Researcher: The target is a DUF2577 domain-containing protein, or possibly one domain of it: MAENKATTLEQLRALAERGKLDTLNRVDQLLESIIPLLEGAQHSGTTVTLPAENWSGRAQTVKDNILLADEKYWYIVCADADCFMAVSETGVKADNITVNGQVTFHCEVTPTENLTIYILRLEVEQNNE

The starting design is a 70-residue minibinder: SEYERVARALSNAIIDVISGYPPLYEKYSKKVEEAFNAFLKEEEPTEEVFKKFLKSMVEILKEFKEEVLN

Where does it sit?

Modeller: Its first and third helices lie against a hydrophobic helical stretch of the target, including V27, L30, L31 and I34, and reach strands carrying H43 and L120. All structures and binding effects here are computed predictions, not measurements.

Researcher: What does A9→D + L61→A do to binding?

Modeller: Predicted binding is greatly reduced. In helix 3, binder L61 rests against target V27, L30 and L31, while A9 in helix 1 grazes target C78 and Y118. The variant has no reliable placement. Lost hydrophobic bulk or a partly buried charge could be responsible.

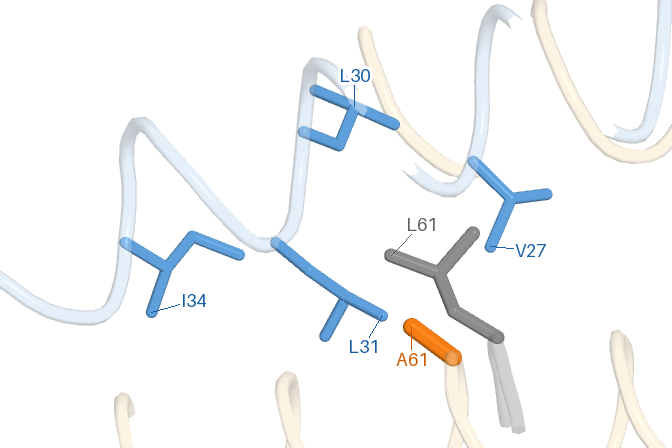
L61→A beside target V27, L30, L31 and I34, with the old side chain gray, the new one orange and target residues blue. In every panel, a dashed line is a polar contact in that particular model; the description keeps to bonds found in a majority of the models.

Researcher: Does K55→N, in helix 3, improve binding, or is it a liability?

Modeller: Neither; it is predicted to be neutral. Lysine leans on target L38 and the shorter asparagine hardly reaches it, so that contact seems dispensable. The starting sequence remains the working design.

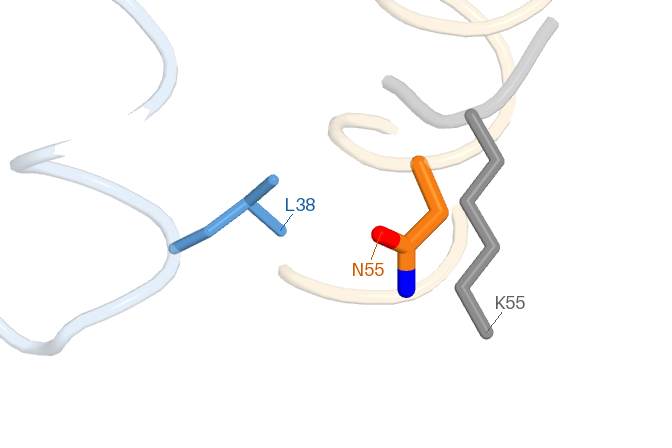
K55→N beside target L38.

Researcher: True or false: F36→L binds less tightly than the working design.

Modeller: False; modelled binding is roughly equal, and the change is not kept. Neither side chain at this helix 2 position steadily contacts the target. Elsewhere, binder A9 gains target C78, while binder N12 loses C78 and its hydrogen bond to the target's A79 backbone.

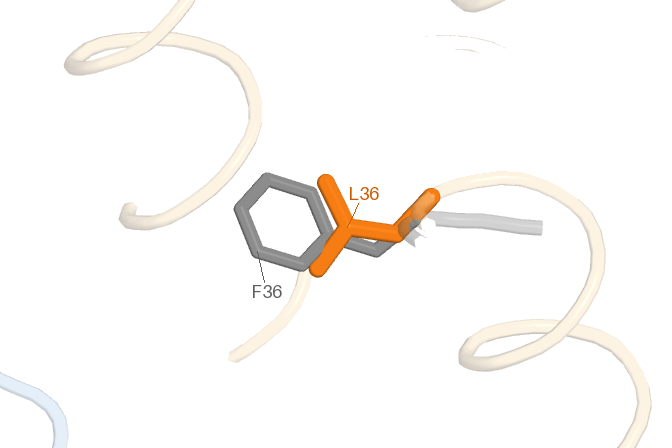
F36→L, with no target residue near enough to draw.

Researcher: Would K65→R, in helix 3, bind better or worse?

Modeller: Far better, by prediction, and it enters the working design. Both residues touch target V27 and form a salt bridge with D28; lysine also meets L24. Arginine's broad guanidinium group may pair better with the carboxylate. Distant shifts could also contribute: binder E2 gains target S44, and binder Y3 and V6 gain target H43, although binder N12 loses target C78 and A79.

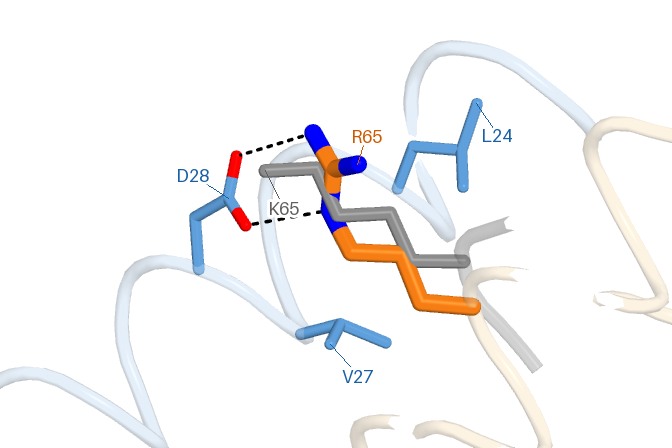
K65→R beside target L24, V27 and D28.

Researcher: Is V17→F, in helix 1, a tighter or a looser binder?

Modeller: Much looser, as computed. Valine nestles among target R26, V27 and L30. The variant cannot be placed with confidence, perhaps because a phenyl ring overfills that space.

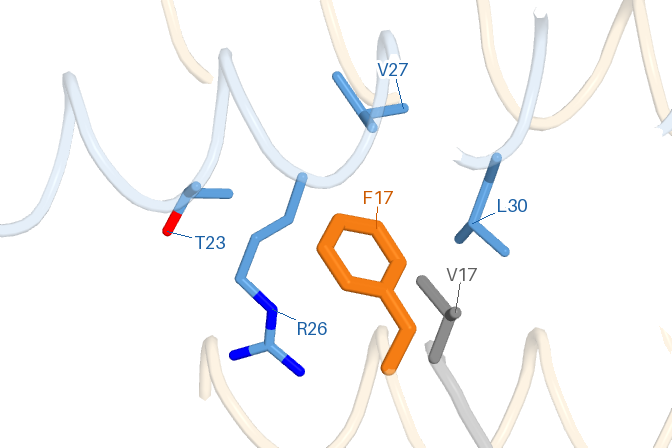
V17→F among target T23, R26, V27 and L30.

Researcher: Is binding preserved, improved or reduced after V6→L + D16→G, both in helix 1?

Modeller: Sharply reduced in the prediction. Leucine retains valine's contacts with target H43 and L120 but loses S44. Glycine gives up aspartate's salt bridge to target R26 and most of its contact with F84, and may destabilise the helix. Binder E2, Y3 and R5 also lose contacts. Neither change can be blamed alone.

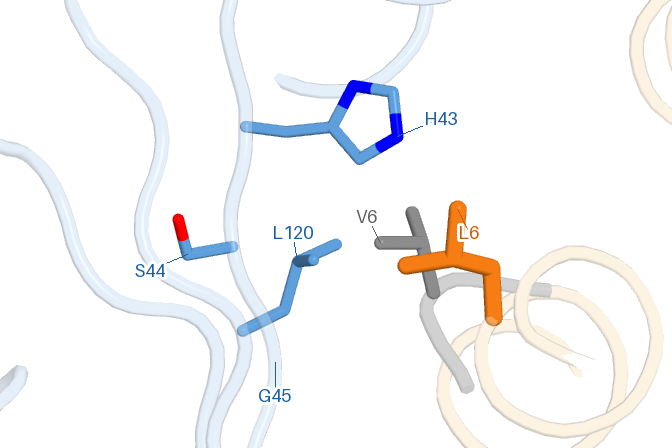
V6→L beside target H43, S44, G45 and L120.

Researcher: Summarise the consequence of F50→T, in helix 3.

Modeller: Much weaker predicted binding. Phenylalanine lies against target H43, and with threonine no dependable pose emerges. A small polar side chain probably cannot replace the ring, which may also support the binder's fold.

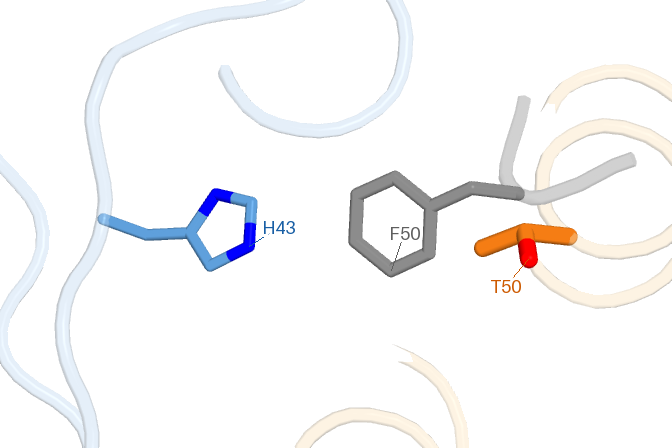
F50→T beside target H43.

Researcher: Is Y3→K + Y21→A an improvement or a liability?

Modeller: A serious liability, as modelled. In helix 1, lysine loses the tyrosine's contact with target H43. In the following loop, alanine loses target K20 and only brushes T23. Binder R8, N12 and I15 also shed contacts, though E2 and S19 gain some. Losing either ring could matter.

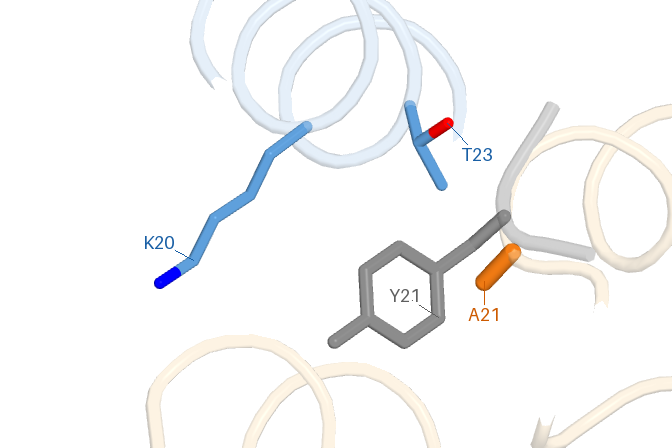
Y21→A near target K20 and T23.

Researcher: True or false: N12→S, in helix 1, weakens binding.

Modeller: True; it is expected to bind far less tightly. In the working design, this asparagine hydrogen-bonds to the backbone of target A81 and touches Y118. Serine holds neither, presumably because it is too short.

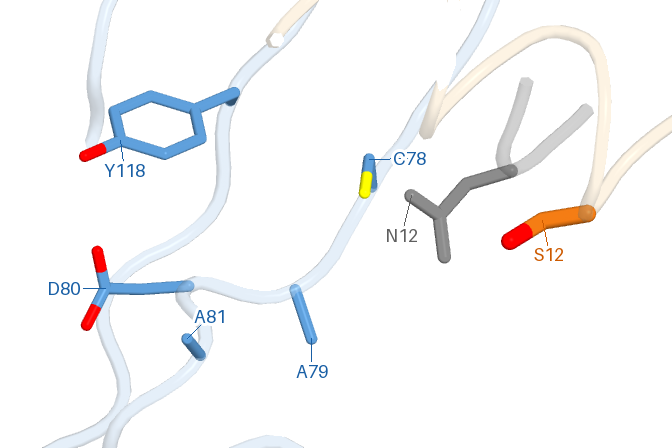
N12→S near target C78, A81 and Y118.

Researcher: Would A9→W bind better or worse than the working design?

Modeller: Worse, by prediction. Alanine now sits against target L120, whereas tryptophan reaches I76, C78 and F84. Binder R5 and V6 gain target Y118, but contacts with target H43, S44 and G45 are lost. The bulky ring seems to displace the start of helix 1.

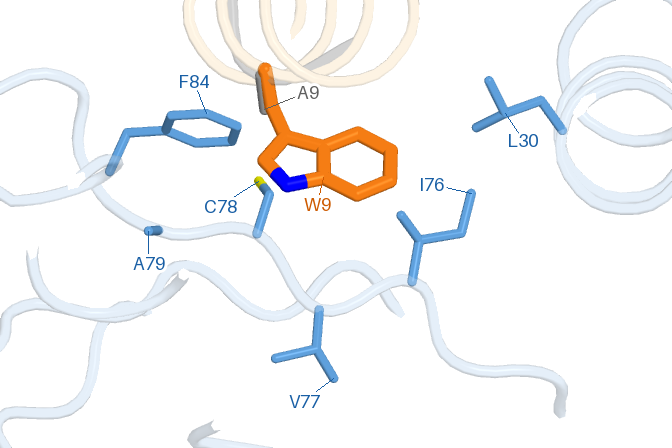
A9→W near target I76, C78 and F84, with the old binder laid onto the new pose.

Researcher: Does Y3→R make a tighter or a looser binder?

Modeller: Looser, as computed. Like lysine earlier, arginine fails to keep tyrosine's contact with target H43. That suggests the histidine prefers an aromatic neighbour here to a flexible, positive one.

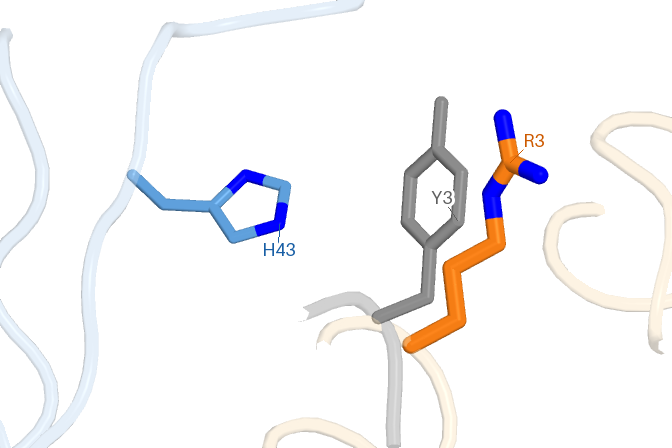
Y3→R beside target H43.

Researcher: Is binding preserved, improved or reduced following E2→H, at the start of helix 1?

Modeller: Predicted binding is greatly reduced. Glutamate hydrogen-bonds to target S44 and the G45 backbone. Histidine still touches S44 but bonds to H43 instead, and binder Y3, R5 and V6 lose contacts along that strand. Switching partners may unseat this end of the helix.

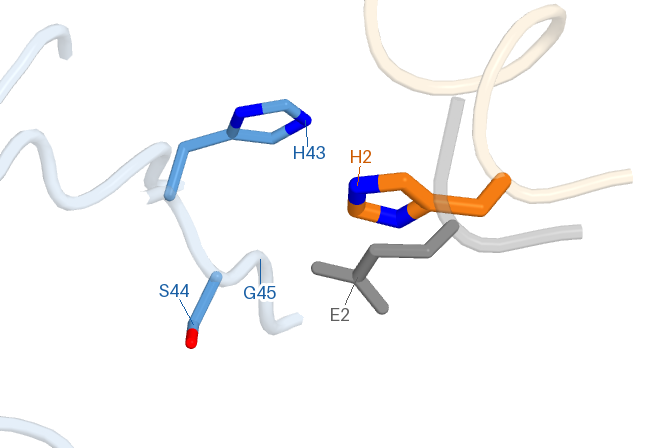
E2→H beside target H43, S44 and G45.

Researcher: What is the consequence of L10→I, in helix 1?

Modeller: Much weaker modelled binding. Both isomers touch target I34, so that contact does not explain it. Isoleucine branches nearer the backbone and may shift the helix, which would fit binder E2 and Y3 losing contacts with the target's H43 strand.

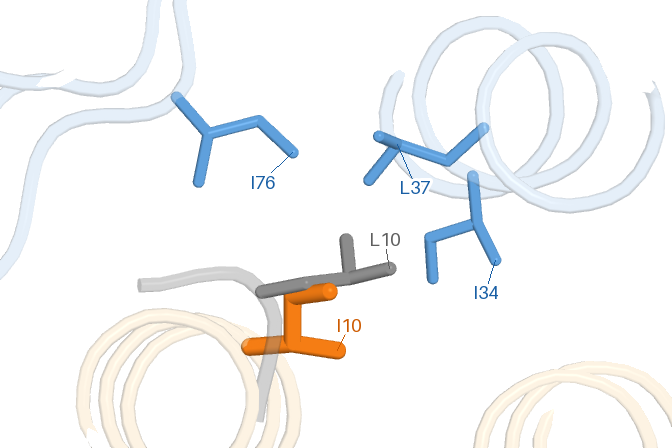
L10→I near target I34, L37 and I76.

Researcher: Does R5→K + K55→N help or hurt?

Modeller: It improves predicted binding, and both changes join the working design. In helix 1, lysine meets target G45 as arginine does, while N55 again only skims target L38. K55→N alone is neutral in the starting design, which hints at R5→K, but that change is not isolated and the contacts offer no explanation.

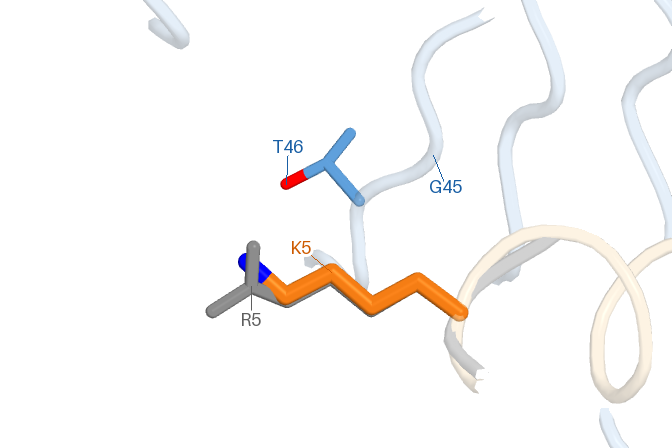
R5→K beside target G45 and T46.

Researcher: True or false: I14→W, in helix 1, binds less tightly.

Modeller: True, far less tightly in the prediction. Tryptophan keeps isoleucine's contact with target L30 and adds I34, while binder V6 loses target S44. The added contact may come at the price of crowding between the helices.

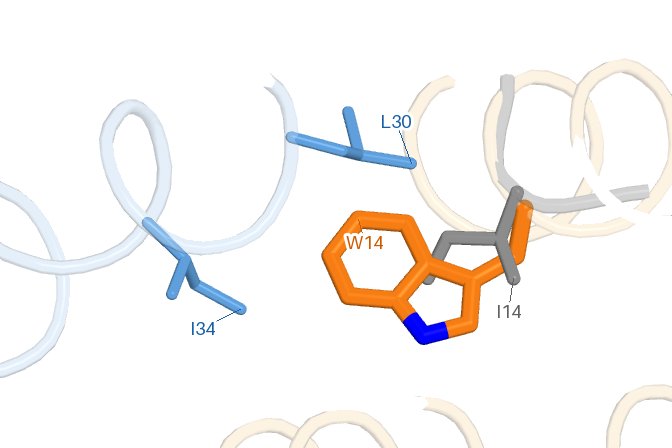
I14→W beside target L30 and I34.

Researcher: Would V6→S bind better or worse?

Modeller: Better, as modelled, and it is carried forward. Valine touches target H43, S44 and L120. Serine keeps only H43 but adds a hydrogen bond to it, which plausibly outweighs the lost nonpolar contact.

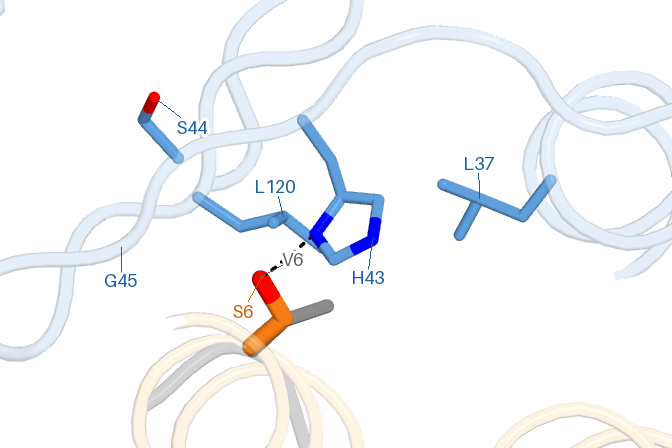
V6→S near target H43, S44 and L120.

Researcher: Which design is best overall?

Modeller: The one carrying R5→K + V6→S + K55→N + K65→R. It is predicted to bind far better than the start, with a confidently modelled interface.

Its sequence is: SEYEKSARALSNAIIDVISGYPPLYEKYSKKVEEAFNAFLKEEEPTEEVFKKFLNSMVEILKEFREEVLN

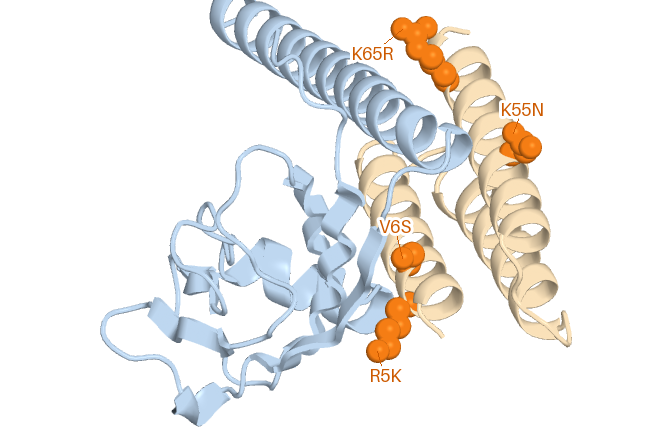
The final complex, with the target pale blue, the binder pale orange and side chains that differ from the start as orange spheres.

Researcher: What does this target want from a binder?

Modeller: The predictions favor closely fitted aliphatic side chains against its helical face: binder L10, I14 and V17, alongside L54, V58 and L61. Beside them, arginine at 65 suits target D28. Binder D16 pairs with target R26, though it, like L61, is never changed alone.

Around target H43, they favor aromatic rings at binder positions 3 and 50, a small hydrogen-bonding serine at 6, and glutamate over histidine at 2. Asparagine at 12 reaches the target's A81 backbone, and binder K5 and N55 do well together.

They argue against large rings at 9, 14 or 17, isoleucine at 10, positive charge at 3, and shorter polar residues at 12 or 50. Several poorer variants loosen the hold of helix 1 on the target's H43 strand, so check that region even when a change lies elsewhere.